User: How can a nanobody grip a small, acidic protein whose helices mix exposed greasy side chains with carboxylates? The target is an acyl carrier protein from Bacillota.

Target sequence: MNFEEKIISIIKNNTEGKNKDVTISTDIRKDLGIDSFDSLMVITALEDEFSIYIPDTDFEGINTVSDIIRLLLEKYPDLGEKSYD

Starting nanobody: DVQLVESGGGSVQAGGSLRLSCAASGRTDSIRIMAWFRQAPGKEREFVVAISLRNRIRSYADSVKGRFTISVDNAKDTVYLQMNSLKPEDTAVYYCAAIEFRGGRLKSGIYWGLGTQVTVSS

Predicted structure:
């Protein structure tokens, strides 16, 4: 799968919104209802999958899945050029 | 195949302090988050605090911010919960949780301890 599909899969599998449709336009707080624990779960899952570091402060201005994708590609452009399982 | 054993629970007066411990054993190499949850009588289990073992980022429920502190030993086998300025509403069974992330898996796994009782008297 591509990078965008991988991000969506990680979010779906590590939040309470796993039974909802998740797209790049999904608002992770309003549409998925994530709390501070869910945020830590998502951050940790992303760090583990991609072997990267994501400071807690990077998520303060993030609302949608597309915001997460943009943040990660700005910091780690090579992630967008890989295929994922 | 992760076992979690909580200790340190007990009774204390309001305003007092307790320190909980959770020892993890078994296949702990894929554990990435250690957390505390609590369940008061007649209520659902609720999140209290968590720590990412890799980068030590911490998350706290609003109700405990500034009063509770989570920490972990150097071996990452034991996590602690320092509870200060305790209130009667903190009375609950406190559960340790360990969250496992494995490469190639999308969904995390969660292991739970059996819990330890904390009682705060007014």
């Amino acid at each position: 799968m591509n990078f965008e599909e991988k991000i969506i899969s990680i979010i779906k599998n590590n939040t309470e919104g796993k039974n909802k449709d998740v797209t790049i336009s999904t608002d992770i707080r309003k549409d998925l209802g994530i709390d501070s624990f869910d945020s830590l779960m998502v951050i940790t899952a992303l760090e583990d999958e991609f072997s990267i570091y994501i400071p807690d402060t990077d998520f303060e201005g993030i609302n949608t899945v597309s915001d997460i994708i943009r943040l990660l590609l700005e910091k780690y452009p090579d992630l967008g050029e890989k295929s994922y399982d | 195949d992760v076992q979690l054993v909580e200790s340190g629970g007990g009774s204390v007066q309001a305003g007092g302090s307790l320190r909980l411990s959770c020892a993890a054993s078994g296949r702990t190499d894929s554990i990435r988050i250690m957390a505390w949850f609590r369940q008061a009588p007649g209520k659902e289990r609720e999140f209290v605090v968590a720590i990412s073992l890799r980068n030590r980022i911490r998350s706290y429920a609003d109700s405990v911010k500034g009063r509770f502190t989570i920490s972990v030993d150097n071996a990452k086998d034991t996590v602690y919960l320092q509870m200060n300025s305790l209130k009667p509403e903190d009375t609950a069974v406190y559960y340790c949780a360990a969250i496992e992330f494995r490469g190639g898996r999308l969904k995390s796994g969660i292991y739970w301890g059996l819990g330890t009782q904390v009682t705060v008297s007014s």

Advisor: It has to cover the nonpolar surface without stranding charges away from water. At the start, its framework and binding loops (CDRs) meet target Phe37, Leu40, Met41 and Thr44, with acidic Glu47 and Asp48 alongside. Every structure and binding outcome here is computed, not measured. Numbering is sequential along each chain, rather than by an antibody scheme, and all changes are in the binder.

User: Do Arg32Tyr and Ser59Asn strengthen or weaken the complex?

Advisor: They weaken it, by prediction. In CDR1, Tyr32 trades a salt bridge with target Asp48 for a hydrogen bond. In CDR2, Asn59 keeps a bond to the backbone of target Ser36 but loses its side chain and Leu40. Either loss could matter.

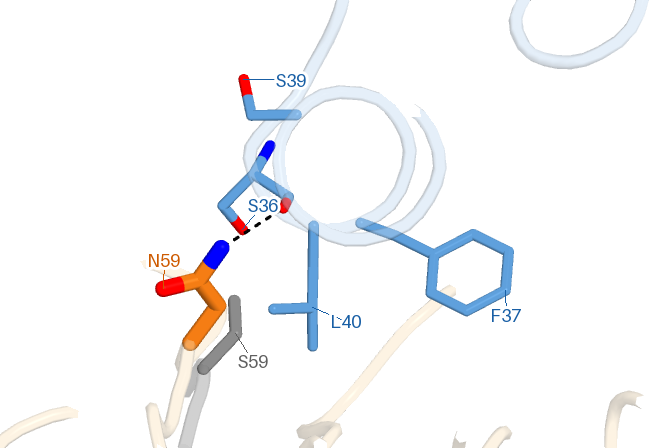
Ser59Asn near target Ser36 and Leu40, with the old side chain gray, the new one orange and target residues blue. These views use one predicted model apiece and draw its polar contacts as dashes; the text follows the consensus of the predictions, so the two can differ.

User: Do Asn55Tyr and Leu106Tyr leave binding intact?

Advisor: Yes, and predicted binding improves, making this the current lead. Asn55 in CDR2 hydrogen-bonds to target Glu47, whereas Tyr55 lies against Glu47, Ile52 and Tyr53 and bonds to the Ile52 backbone. In CDR3, Tyr106 only grazes target Asn13, giving up leucine's wider contacts, so the ring at 55 seems the likelier contributor.

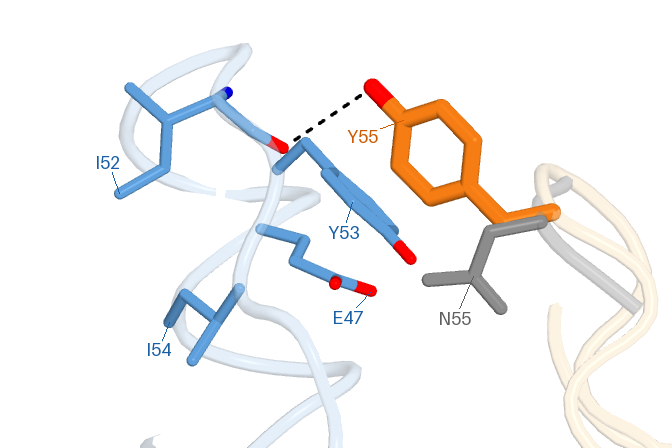
Asn55Tyr beside target Glu47, Ile52 and Tyr53.

User: Does the binder do better with Ser59Phe and Gly103Gln?

Advisor: No, it is predicted to do far worse, and no reliable complex emerges. Phenylalanine cannot make serine's hydrogen bonds to target Ser36, and glutamine may restrict CDR3 near target Glu49, but without a pose these are guesses.

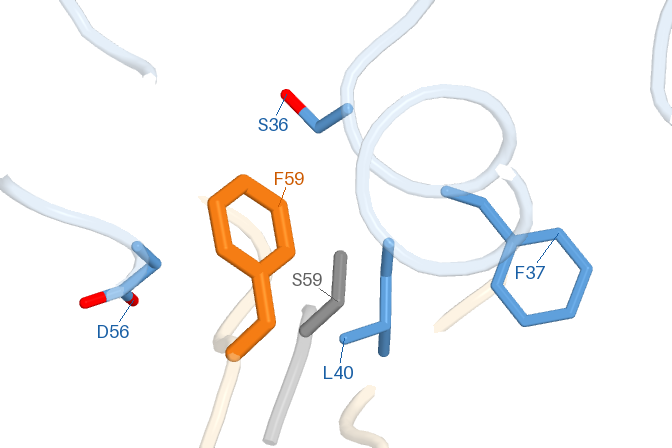
Ser59Phe near target Ser36, Phe37 and Leu40.

User: How does a variant with Ile33Tyr, Ile51Val, Tyr55Asn and Gly104Leu stack up against the current lead?

Advisor: Far behind in the predictions, again without a trustworthy pose. In the lead, Ile33 nestles against target Leu40, Met41 and Thr44, where tyrosine may not fit, while Ile51 only brushes Leu40. The ring at 55 also goes, and leucine may disturb the backbone bonds of Gly104 to target Ser9, Asn13 and Glu49.

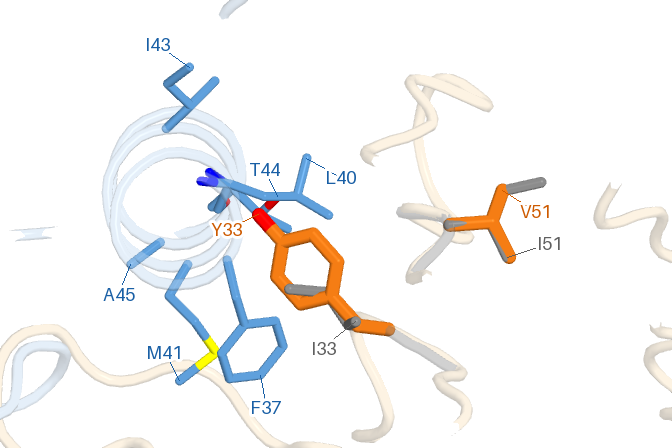
Ile33Tyr and Ile51Val, laid onto the earlier pose, near target Leu40, Met41 and Thr44.

User: Say whether Ile33Val and Ile57Met raise binding.

Advisor: They do in the model, and both carry forward. Val33 lets go of target Leu40 but keeps Met41 and Thr44. In CDR2, Ile57 touches just target Leu40, while the longer, flexible methionine also reaches Ile43, Pro55 and Asp56, plausibly burying more surface.

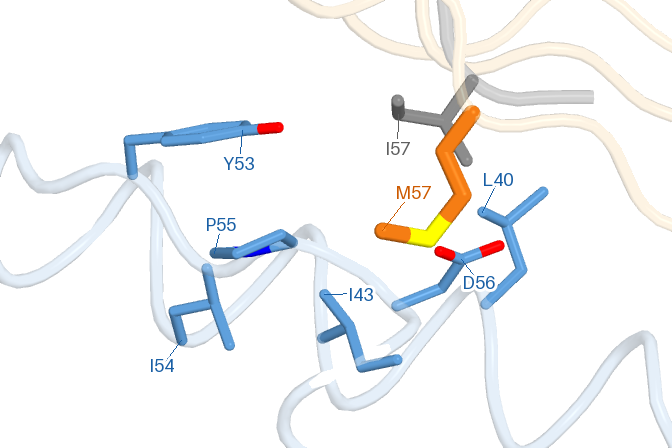
Ile57Met among target Leu40, Ile43, Pro55 and Asp56.

User: Should Arg32Asn and Tyr106Leu go into affinity maturation?

Advisor: No, they are expected to undermine binding severely. Asn32 touches target Thr44 but forfeits the Asp48 salt bridge. In the current lead, Tyr106 has settled against target Asn14, Phe37 and Met41, and leucine retains only Met41.

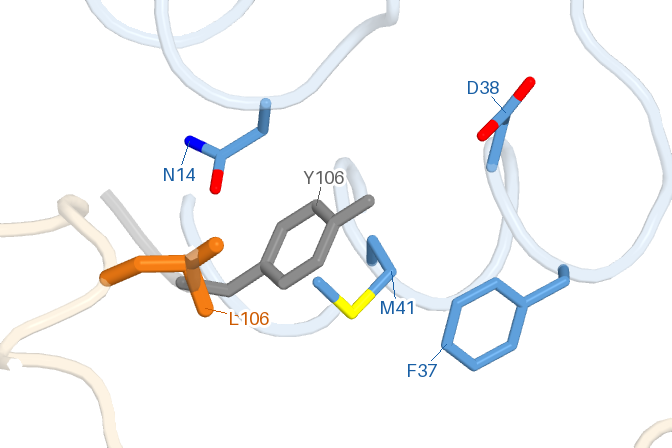
Tyr106Leu near target Asn14, Phe37 and Met41.

User: Do Arg54Leu, Met57Arg, Gly104Ser and Arg105Ser strengthen or weaken the complex?

Advisor: They strengthen the modelled complex, and this becomes the current lead. Arg54 has no stable partner, whereas Leu54 rests against target Glu47 and Asp48. Arg57 keeps target Leu40 and Ile43, adds salt bridges to Glu47 and Asp56, and bonds to the Ile54 backbone. Its greasy stem and charged tip suit this mixed surface.

Ser104 adds hydrogen bonds to target Lys6 and Glu49, while Ser105 stays on target Asn13 but drops a salt bridge to Glu16. Unchanged binder Ser52 gains a hydrogen bond to target Thr44. The credit cannot be divided among these changes.

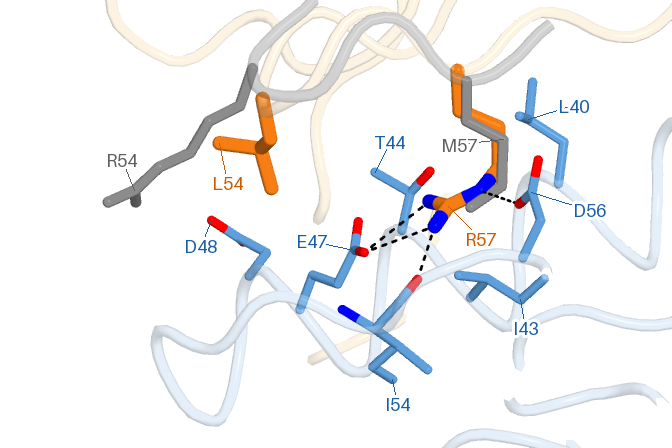
Met57Arg and Arg54Leu near target Leu40, Glu47, Asp48 and Asp56.

User: Do Ile51Leu and Ser52Tyr leave binding intact?

Advisor: No, predicted binding is badly impaired. Position 51 hardly touches the target either way. Tyr52 still meets target Thr44 but loses the hydrogen bond and the Leu40 contact. Neighboring binder residues lose contacts too, suggesting the ring is too bulky.

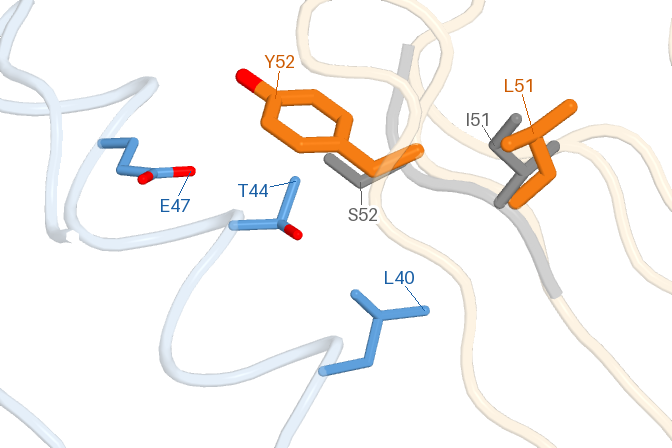
Ser52Tyr and Ile51Leu near target Leu40, Thr44 and Glu47.

User: Does the binder do better with Arg57Ile and Ser59Thr?

Advisor: No, far worse by computation. Ile57 touches target Leu40 and Asp56 but cannot form salt bridges or bond to the Ile54 backbone. Thr59 keeps most of serine's contacts, except the bond to the target Ser36 backbone, so losing arginine is probably the larger cost.

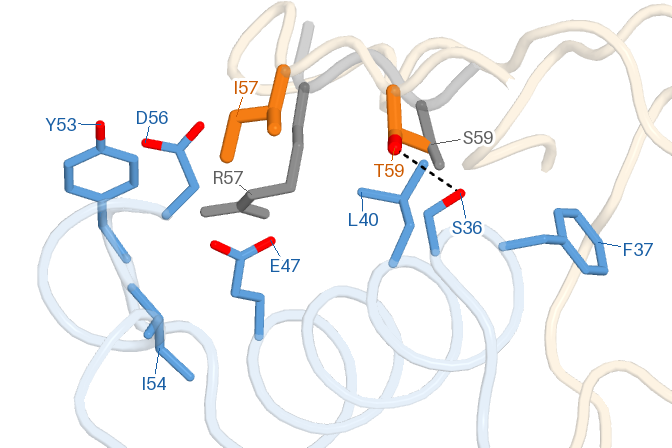
Arg57Ile and Ser59Thr near target Ser36, Leu40, Glu47 and Asp56.

User: How does the Ala50Ile, Phe101His variant compare with the current lead?

Advisor: Its predicted binding is far behind. Phe101 in CDR3 spans target Met41, Thr44, Ala45 and Asp48, while the more polar histidine holds only Asp48. Ile50 in CDR2 extends from target Phe37 to Leu40 and Met41, but binder Ser59 and Tyr60 lose bonds to target Ser36, perhaps through crowding.

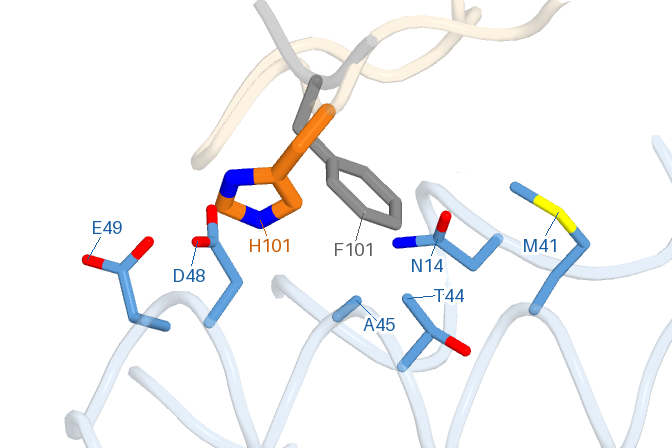
Phe101His near target Met41, Thr44, Ala45 and Asp48.

User: Say whether Leu54Arg and Phe101Glu raise binding.

Advisor: They don't; the prediction is lower. Arg54 gains a salt bridge to target Asp48, but Glu101 makes no lasting contact. A carboxylate is likely a poor match for a nonpolar patch bordered by acid.

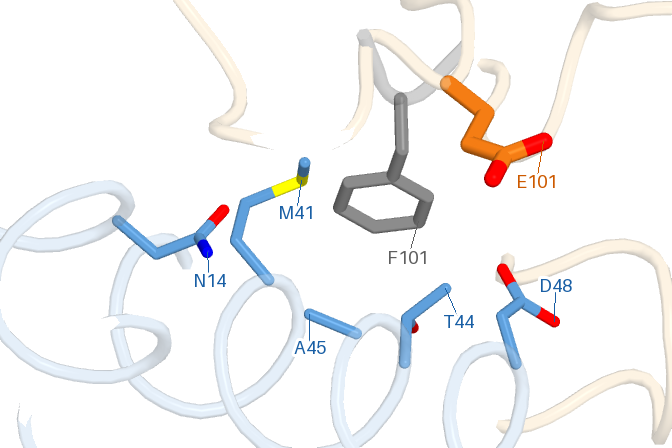
Phe101Glu near target Met41, Thr44 and Asp48.

User: Should Tyr55Arg and Ser104Pro go into affinity maturation?

Advisor: No, they seem to reduce predicted binding. Arg55 forms a salt bridge with target Glu47 but no longer lies against Ile52. Proline lacks the hydroxyl that bonds to target Lys6 and Glu49, and binder Ser52 loses its hold on target Leu40 and Thr44.

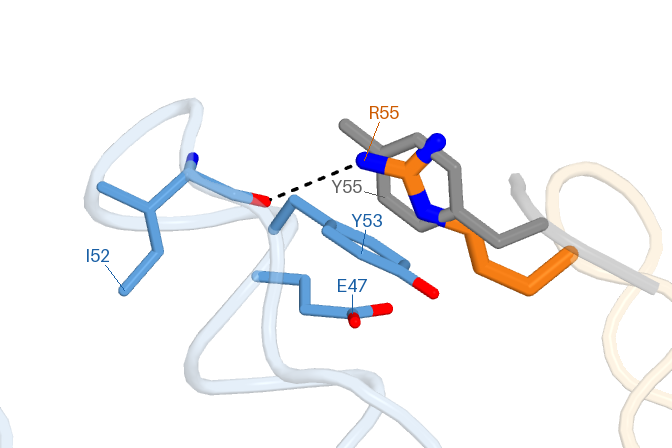
Tyr55Arg beside target Glu47, Ile52 and Tyr53.

User: Do Tyr55Lys, Arg57Lys, Ser59Trp and Ser105His strengthen or weaken the complex?

Advisor: They are predicted to weaken it greatly. Lys55 loses the ring's contacts with target Ile52 and Tyr53. Lys57 keeps the salt bridges but leaves target Leu40 and Ile43. Trp59 abandons target Ser36, and His105 swaps target Asn13 for the Asp85 backbone. Preserving charge is evidently not enough amid so many losses.

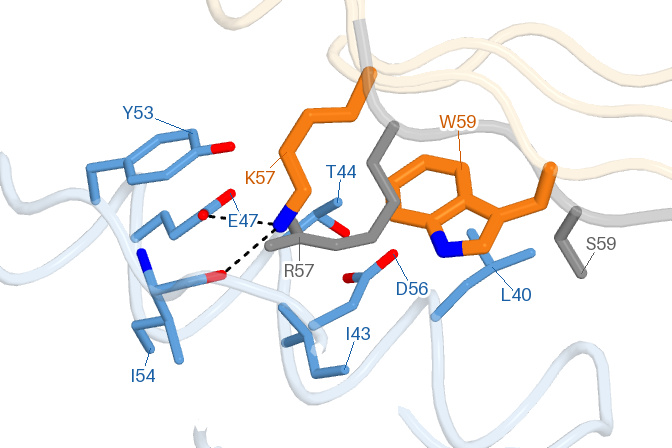
Arg57Lys and Ser59Trp near target Leu40, Ile43, Glu47 and Asp56.

User: Do Tyr55Arg and Arg57Leu leave binding intact?

Advisor: No, modelled binding falls sharply. Arg55 takes over the bonds to target Glu47, Asp56 and the Ile54 backbone, but Leu57 touches only Leu40, and binder Ser52 disengages. One arginine apparently cannot replace the tyrosine and arginine together.

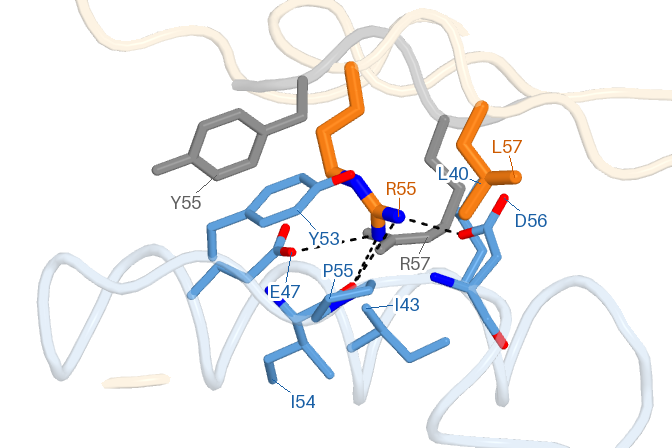
Tyr55Arg and Arg57Leu near target Leu40, Glu47 and Asp56.

User: Does the binder do better with Ser59Ala and Tyr106Phe?

Advisor: No, the prediction is about the same, so the current lead stays. Ala59 remains against target Ser36 and Leu40 without hydrogen bonds, and Phe106 reproduces tyrosine's contacts with target Asn14, Phe37 and Met41. Small size at 59 and a ring at 106 appear to matter more than either hydroxyl.

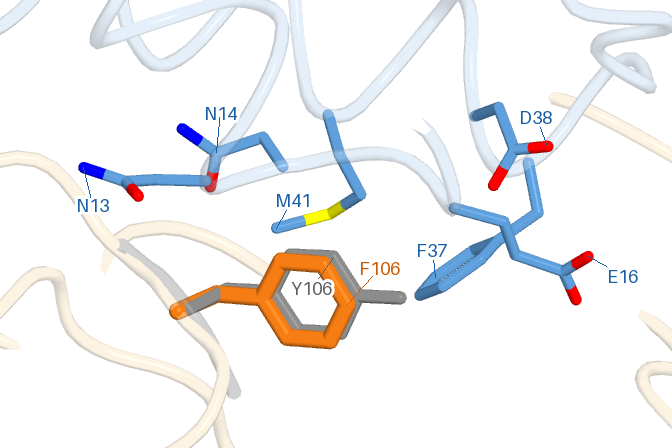
Tyr106Phe near target Asn14, Phe37 and Met41.

User: Where does the Tyr55Arg, Ser105Pro variant stand against the current lead?

Advisor: Behind it in predicted binding. Pro105 adds contacts with target Lys6 and Ser9, but Arg55 again trades close contact with target Ile52 for a Glu47 salt bridge. Binder Ser52 comes off the target in each Tyr55Arg variant, hinting that the ring helps seat CDR2.

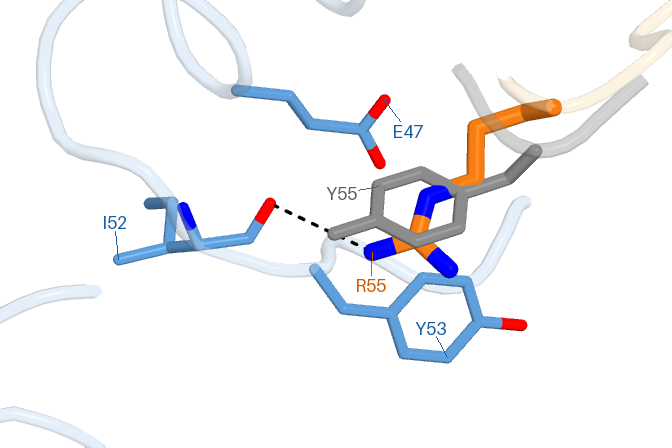
Tyr55Arg next to target Glu47, Ile52 and Tyr53.

User: Say whether Leu54Ser, Phe101Ala, Ser105Leu and Lys107Arg raise binding.

Advisor: They don't; expected binding is much lower. Ser54 loses target Glu47 and Asp48, and Ala101 merely grazes Asp48, leaving phenylalanine's patch uncovered. Leu105 scarcely reaches target Asn13, and Arg107 drops lysine's bond to the target Thr15 backbone. All four shed contacts.

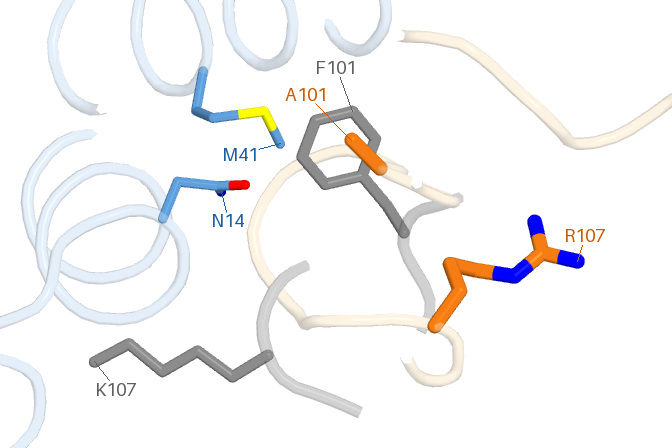
Lys107Arg and Phe101Ala near target Asn14 and Met41, with the old binder laid onto the new pose.

User: Should Ala50Ile and Tyr55His go into affinity maturation?

Advisor: No, they are predicted to cost a great deal of binding. His55 keeps target Glu47 and Tyr53 but loses Ile52 entirely. Ile50 again adds target Leu40 and Met41, yet its neighbors lose contacts, consistent with too little room there.

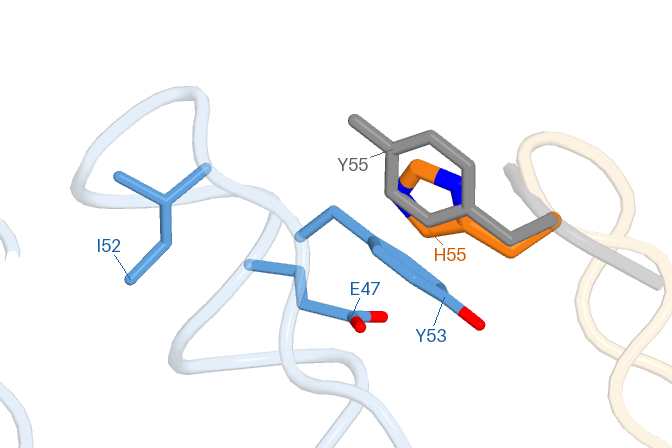
Tyr55His beside target Glu47, Ile52 and Tyr53.

User: Do Leu54Glu, Ile99Leu, Ser104Phe and Tyr106Arg strengthen or weaken the complex?

Advisor: They weaken it in the model. Glu54 finds no steady partner, perhaps repelled by target Glu47 and Asp48. Leu99 preserves contact with target Phe37 and Met41, but Phe104 loses serine's hydrogen bonds. Arg106 gains salt bridges to target Asp48 and Glu49 while leaving Phe37 and Met41.

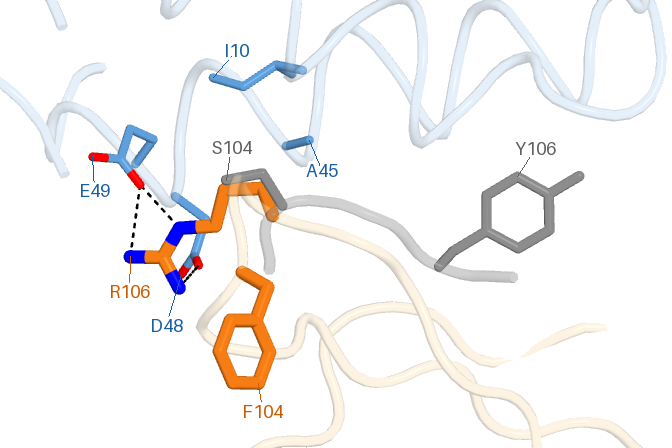
Tyr106Arg and Ser104Phe near target Ile10, Asp48 and Glu49, with the old binder laid onto the new pose.

User: Which design comes out best, and what does this target want?

Advisor: The best carries Ile33Val, Arg54Leu, Asn55Tyr, Ile57Arg, Gly104Ser, Arg105Ser and Leu106Tyr. It is predicted to bind far better than the start, with a confidently modelled interface.

Final sequence: DVQLVESGGGSVQAGGSLRLSCAASGRTDSIRVMAWFRQAPGKEREFVVAISLLYRRRSYADSVKGRFTISVDNAKDTVYLQMNSLKPEDTAVYYCAAIEFRGSSYKSGIYWGLGTQVTVSS

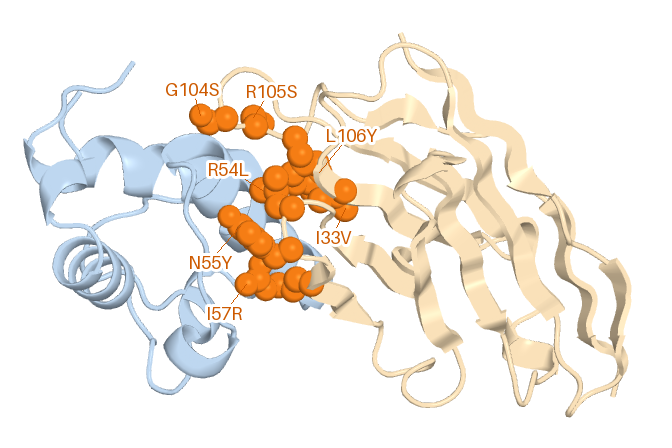
The final complex, with the target pale blue, the binder pale orange and side chains that differ from the start as orange spheres.

No change is tested alone, so the preferences are inferred. The predictions favor covering target Phe37, Met41 and Thr44 with nonpolar side chains: binder Phe37 and Phe47 from the framework, Val33, Ile99, Phe101 and an aromatic ring at 106. At the acidic edge, they favor binder Arg32 on target Asp48, Arg57 between target Glu47 and Asp56, Leu54 alongside, and Tyr55 against target Ile52 and Tyr53. Small residues suit binder positions 50, 52 and 59, as do serines at 104 and 105, near target Asn13 and Asn14.

They disfavor bulk at those small positions, acids facing the target's carboxylates, and giving up a well-seated aromatic ring for a new salt bridge.